# Nanobody swaps against a Nostoc DUF4440 protein

The target is a DUF4440 domain-containing protein from Nostoc: MEITLIEQLEERLRQAMLKNDVSTLEELIANDLVFTTHTGELIDKQTDLEAHRSPIQKLVLLQAQQQRVQLYGNTAVVTVKMEVAGTLEGKAFAGIYRYTRVWASQPQENWQVVAGHVSEVL

The starting nanobody, numbered sequentially rather than by an antibody scheme: QVQLVESGGGLVQAGGSLRLSCAASGYTDSFFVMGWFRQAPGKEREGVAAMILRSGFLLYADSVKGRFTISRDKGKNTVYLQMDSLKPEDTATYYCAAGNRFGVGGPSDHWGQGTQVTVSS

Co-folded model of the target and the binder:
Amino acid sequence: MEITLIEQLEERLRQAMLKNDVSTLEELIANDLVFTTHTGELIDKQTDLEAHRSPIQKLVLLQAQQQRVQLYGNTAVVTVKMEVAGTLEGKAFAGIYRYTRVWASQPQENWQVVAGHVSEVL
Amino acid sequence: QVQLVESGGGLVQAGGSLRLSCAASGYTDSFFVMGWFRQAPGKEREGVAAMILRSGFLLYADSVKGRFTISRDKGKNTVYLQMDSLKPEDTATYYCAAGNRFGVGGPSDHWGQGTQVTVSS
């Protein structure tokens, strides 16, 4: 079932983000990614991958809650609340965020993240 | 109204120990995180140690890992910071903080008044 596939891809993405697994991130993220940060800044795939190559952020918690998957043909819209914690530049941090991600079926049935947006949950 | 009250600061010689306490009162049952910041004069505030309350995950700044231990008395809604092997560079005002965010971009939702820790050589 395609919902189960998207849920598995979301889990792969979550693990890759938690472990800074750039190889897996490169597989799962579309080359034309558009991601909007919680401050409204737009970033692309290269910028997102580079953030995971630099060891300035080290996560110990990235826990998904309230995940919903909605299918629209070759597109899936995912919303998920993420509890995040770790160190940034050697200093402790934690926060709660809500992501919206758009997955699209690419040629040869590969699903990739084509867009995303994150907001802070206060 | 949420209140955070710190205690346990003071003057100590390098190599010594102090234990800070932060007692929380009010509507505290929904906090995601509680922890400690510190700020030395002329420096930016930094997150030192925190606990994710639901899961028990512990966070430490690189500069204090192995020397500081955060713990909790959930019966009294109190968080502690045990500070061992203190160094002069640990001298700062230490603040308890709690809420849905800690350390990143802005202040936590709730803050204490701070307690001074001074480490002499």

All structures and binding outcomes here are computed predictions, untested by experiment.

## Trial 1: Arg101 to Ser, Phe102 to Trp

In the binder's CDR3, Arg101 forms a salt bridge with target Glu120, while Phe102 rests against target Ala92 and pairs backbones with Ala94. What happens with Ser101 and Trp102?

Binding is predicted to diminish, so the starting design remains the parent, the best so far. Trp102 keeps the old contacts, but the salt bridge disappears, as do framework contacts with target Lys91 and Ala92. Either swap could be responsible.

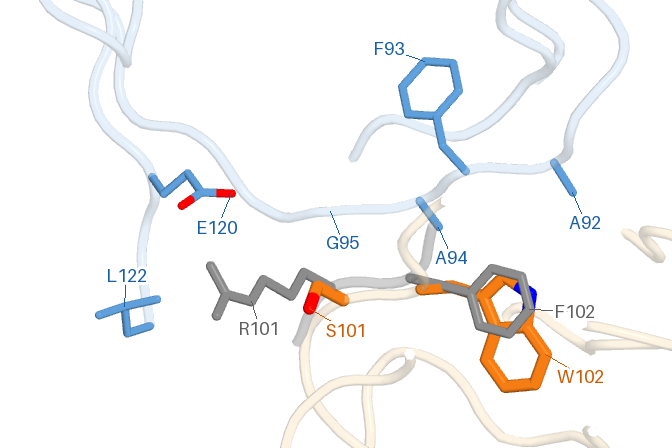
Arg101 to Ser and Phe102 to Trp (old side chains gray, new orange) near target Ala92, Ala94 and Glu120 (blue). Dashes in these pictures mark polar contacts in a single prediction; the text goes by what most predictions agree on, which may be fewer bonds.

## Trial 2: Phe32 to Tyr, Arg101 to Lys

Binder Phe32, in CDR1, nestles among target Leu61, Glu83, Ala94, Gly95 and Ile96. What if it becomes Tyr while Lys replaces Arg101 opposite target Glu120?

The pair is predicted to impair binding. Lys101 preserves the salt bridge, and Tyr32 hydrogen-bonds to the backbone of target Val84 but leaves Leu61. The new bond may not repay the lost hydrophobic packing.

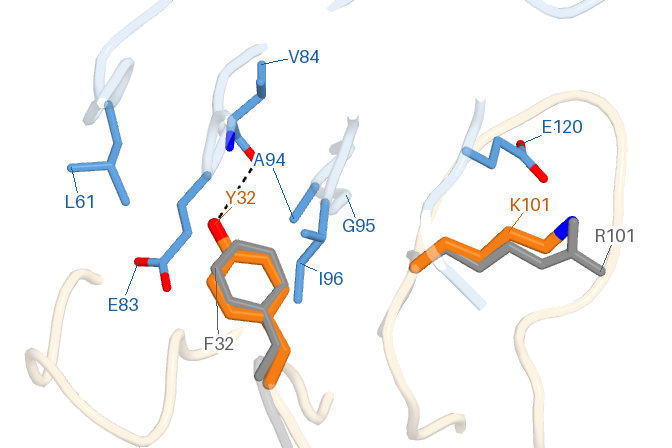
Phe32 to Tyr and Arg101 to Lys, with target Leu61, Val84 and Glu120.

## Trial 3: Phe57 to Tyr, Phe102 to Val

Binder Phe57, in CDR2, touches target Leu61, and Phe102 touches target Ala92. How do Tyr57 and Val102 compare?

By the model, this variant is less likely to bind. Tyr57 still meets Leu61, while Val102 keeps the backbone bond but loses Ala92, probably because valine is too short.

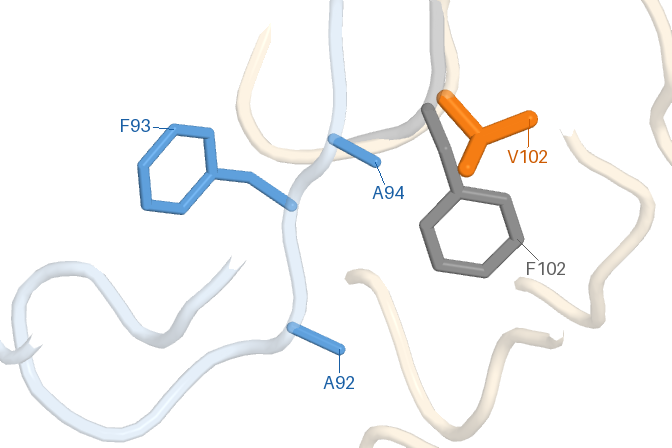
Phe102 to Val beside target Ala92, Phe93 and Ala94.

## Trial 4: Phe32 to Lys, Phe102 to Tyr

Binder Phe32 covers the target patch around Leu61 and Ile96, and Phe102 lies against target Ala92. What follows from Lys32 and Tyr102?

Predicted binding diminishes sharply. The binder cannot be placed reliably, so its new contacts are unknown. Putting lysine's charge on a largely nonpolar patch is a plausible cause, though Tyr102 may contribute.

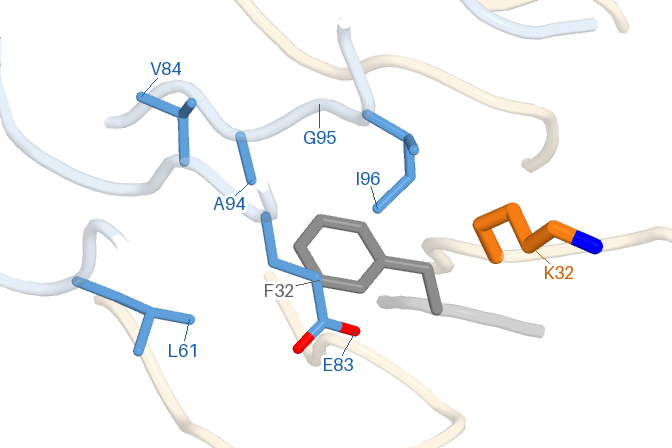
Phe32 to Lys, with target Leu61, Glu83 and Ile96.

## Trial 5: Phe57 to Leu, Gly103 to Lys

Binder Phe57 leans on target Leu61, while Gly103 only grazes target Ala92 and Phe93. What do Leu57 and Lys103 do?

They are predicted to improve binding, and this design becomes the parent. Leu57 retains the Leu61 contact, and Lys103 forms a salt bridge with target Glu120. Binder Glu46 also gains a salt bridge to target Lys91, and Phe102 settles against target Ala94. Added charge pairing may explain the gain, but neither swap is tested alone.

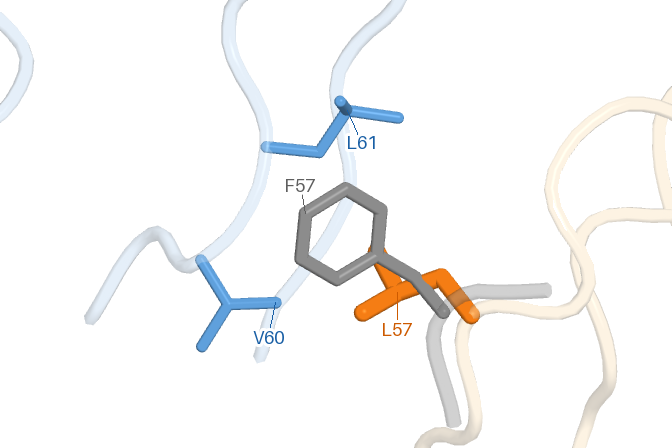
Phe57 to Leu beside target Val60 and Leu61.

## Trial 6: Phe32 to Tyr, Phe102 to Ile

In the parent, Phe32 spans the target patch from Leu61 to Ile96, and Phe102 covers target Ala92 and Ala94. How do Tyr32 and Ile102 fare?

The model makes this design far less likely to bind. Tyr32 again trades Leu61 for a bond to target Val84, and Ile102 keeps only its backbone bond. Losing packing in both loops probably compounds the cost.

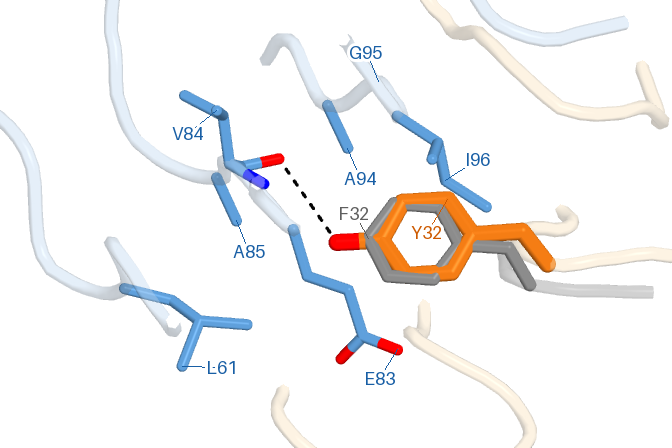
Phe32 to Tyr among target Leu61, Val84 and Ile96.

## Trial 7: Phe32 to Thr, Phe102 to Met

Both of these binder rings contact target Ala94 and nearby strand residues. What if Thr32 and Met102 replace them?

The swaps are predicted to impair binding severely. Met102 lies against target Phe93 and Ala94, but Thr32 merely brushes Ile96, which also loses its packing with binder Asn100. Threonine seems too small to fill the ring's place.

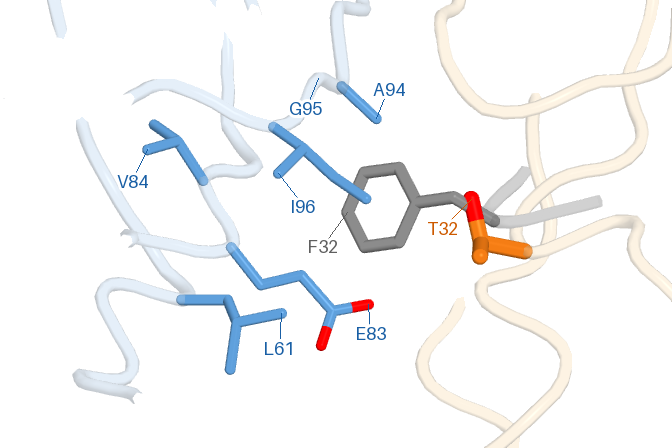
Phe32 to Thr, with target Leu61, Ala94 and Ile96.

## Trial 8: Val33 to Phe, Asn100 to Tyr

Binder Val33 touches target Ala94, while Asn100 sits against target Ile96 and Leu122, hydrogen-bonding to the latter's backbone. What comes of Phe33 and Tyr100?

Binding becomes much less likely, by the model. Phe33 finds no lasting contact, Tyr100 only skims target Ala94 to Ile96, and binder Ile52 leaves target Leu61. The rings may be too bulky for these sites.

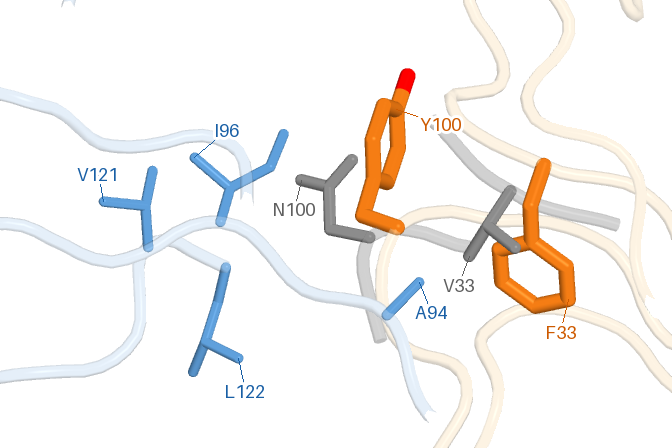
Val33 to Phe and Asn100 to Tyr near target Ala94, Ile96 and Leu122.

## Trial 9: Arg101 to Gln, Val104 to Pro

Binder Arg101 pairs with target Glu120 and touches Leu122, whereas Val104 has no stable contact in the parent. What is the effect of Gln101 and Pro104?

Together they are predicted to boost binding, and both pass into the new parent. Gln101 lies against target Gly95 and Glu120 and hydrogen-bonds to the backbones of Ile96 and Val121. Binder Asn100 also bonds to Val121. With Lys103 available to pair with Glu120, an amide may be more useful here than another charge, although proline could also help by stiffening the loop.

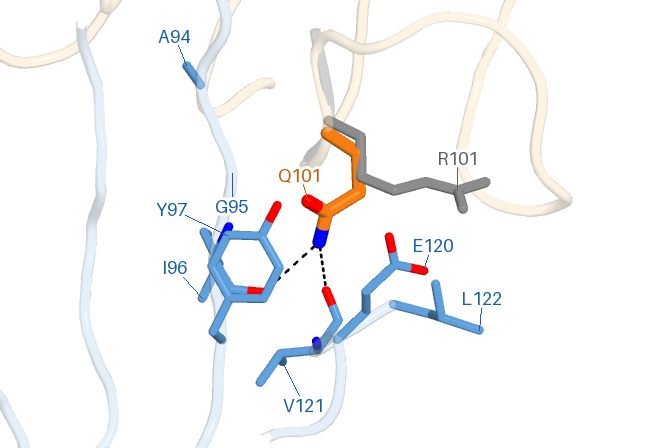
Arg101 to Gln among target Ile96, Glu120 and Val121.

## Trial 10: Ser55 to Asn, Gly105 to Asp

Neither Ser55 nor Gly105 of the binder touches the target consistently. Do Asn55 and Asp105 matter?

Predicted binding is essentially unchanged, and the parent stays. Asn55 grazes target Leu61 and binder Ile52 regains its contact there, while Asp105 finds no partner. Both swapped positions appear peripheral.

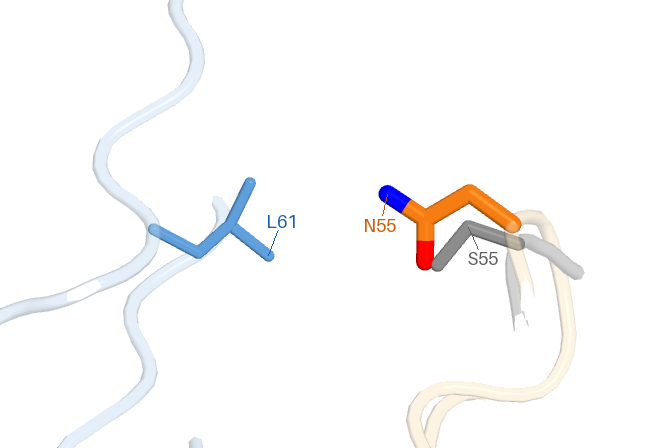
Ser55 to Asn near target Leu61.

## Trial 11: Thr28 to Ile, Val33 to Ala

Binder Thr28 has no regular partner, and Val33 rests on target Ala94. What about Ile28 and Ala33?

The variant is about as likely to bind, by the model, and is not kept. Ile28 stays unengaged, Ala33 scarcely reaches Ala94, and binder Asn100 loses its bond to target Val121. New packing between binder Phe32 and target Val84 may compensate.

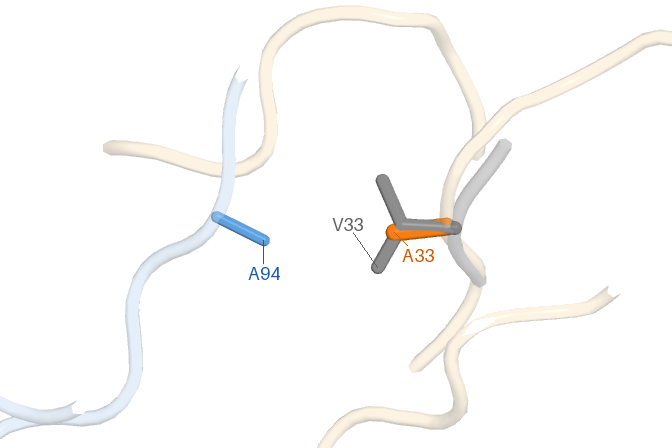
Val33 to Ala beside target Ala94.

## Trial 12: Phe32 to Leu, Asp109 to Ala

Binder Phe32 reaches target Leu61, Glu83 and Ala94 to Ile96, while Asp109 lacks a steady contact. How do Leu32 and Ala109 perform?

They are predicted to diminish binding. Leu32 holds the rest of the patch but misses Leu61, and binder Asn100 loses its bond to target Val121. Hydrophobicity without the ring's reach may be insufficient.

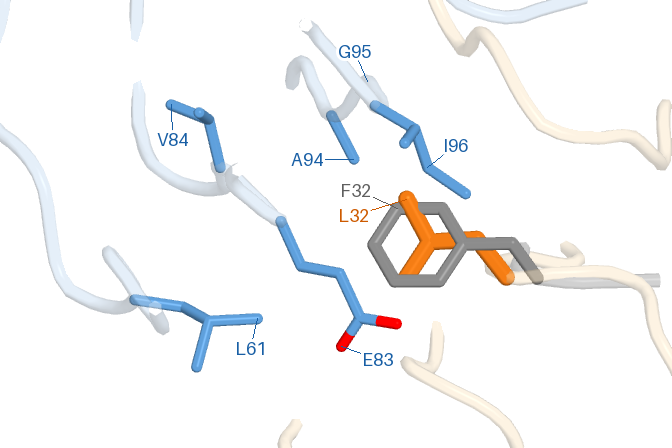
Phe32 to Leu, with target Leu61, Glu83 and Ile96.

## Trial 13: Asn100 to Ala, Phe102 to Ile

Binder Asn100 bonds to the backbones of target Ile96 and Val121, and Phe102 covers target Ala92 to Ala94. What results from Ala100 and Ile102?

A large impairment of binding is predicted. Ala100 gives up those bonds and touches only target Leu122, while Ile102 keeps its backbone bond without the packing. The combined losses probably loosen CDR3 along the target strand.

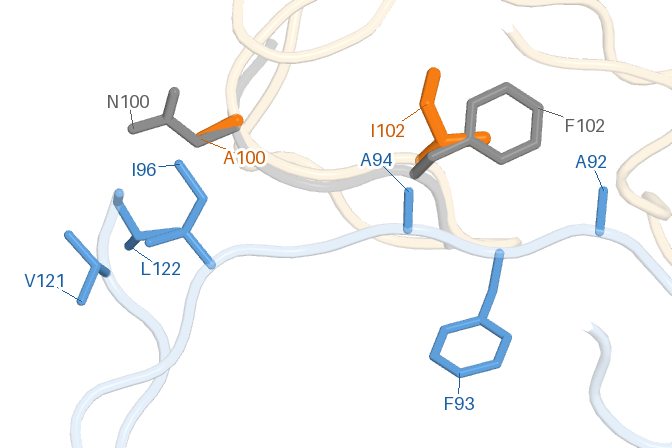
Asn100 to Ala and Phe102 to Ile near target Phe93, Ile96 and Leu122.

## Trial 14: Phe32 to Leu, Pro107 to Glu

Binder Phe32 bridges target Leu61 and Ile96, and Pro107 makes no persistent contact. What if Leu32 comes with Glu107?

The model rates this design less likely to bind. Glu107 finds no partner, and although binder Pro104 gains target Leu88, Leu32 again misses Leu61 and the bond from binder Asn100 to target Val121 again breaks. The repeated pattern points toward Leu32 as the cause.

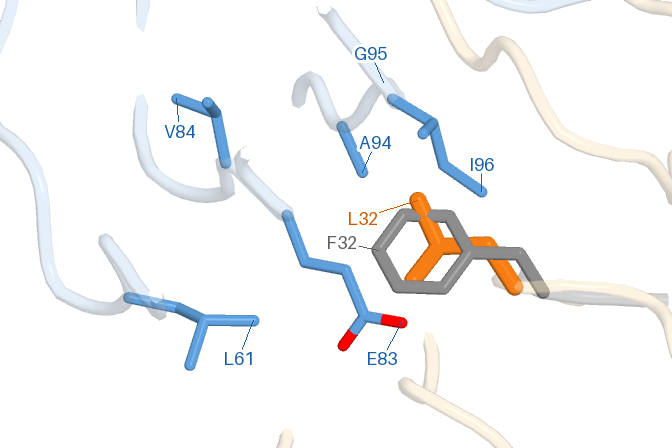
Phe32 to Leu among target Leu61, Ala94 and Ile96.

## Trial 15: Asn100 to Ser, Phe102 to Trp

Binder Asn100 bonds to target Ile96 and Val121, and Phe102 lies along target Ala92 to Ala94. How do Ser100 and Trp102 compare?

The swaps are predicted to impair binding, so the parent stands. The hydrogen bonds and ring packing at these positions survive, but binder Phe32, Val33 and Glu46 lose target Leu61, Ala94 and Lys91, respectively. Val33 and Glu46 also lose contact in the earlier Trp102 variant, suggesting that the larger ring shifts the binder.

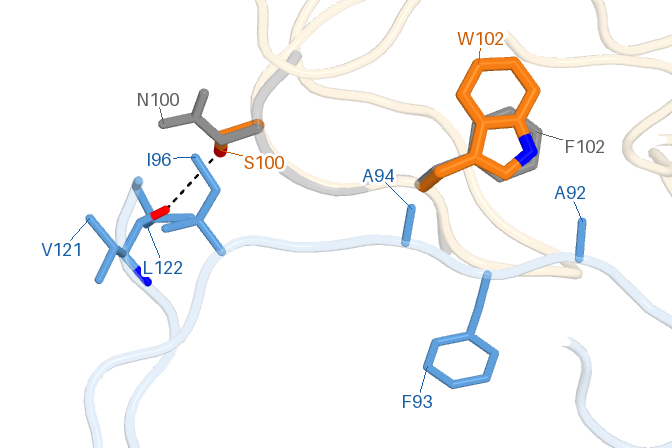
Asn100 to Ser and Phe102 to Trp, with target Phe93, Ile96 and Val121.

## What this target wants from a binder

The best design by prediction carries Phe57 to Leu, Arg101 to Gln, Gly103 to Lys and Val104 to Pro: QVQLVESGGGLVQAGGSLRLSCAASGYTDSFFVMGWFRQAPGKEREGVAAMILRSGLLLYADSVKGRFTISRDKGKNTVYLQMDSLKPEDTATYYCAAGNQFKPGGPSDHWGQGTQVTVSS

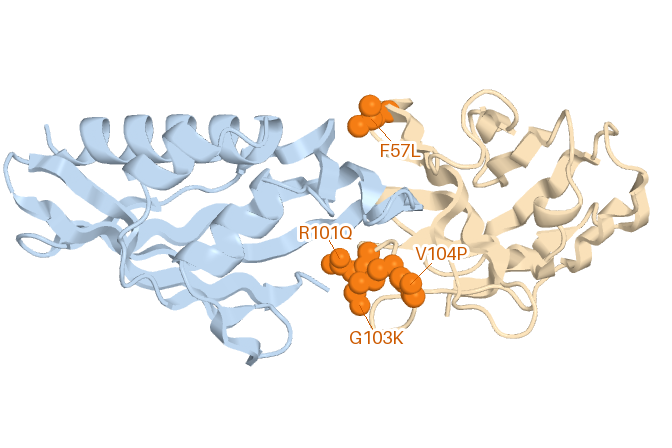
The final complex, with the target pale blue, the binder pale orange and side chains that differ from the start as orange spheres.

The predictions favor a binder that pairs backbones with the target stretch from Gly90 to Ile96, using framework Gly47 and Asp62 and CDR3 Asn100 and Phe102. They favor phenylalanine at binder positions 32 and 102, where flat rings can cover the target's small alanine and glycine residues. Amides at binder positions 100 and 101 suit the target backbone at Ile96 and Val121, while Lys103 supplies a positive charge for target Glu120. Leucine suffices at binder position 57 against target Leu61, and Pro104 may steady CDR3.

The predictions disfavor smaller, charged or hydroxyl-bearing replacements for binder Phe32, aliphatic or larger replacements for Phe102, and bulky rings at positions 33 and 100 together. Because every swap comes with another, these single-position preferences remain inferences.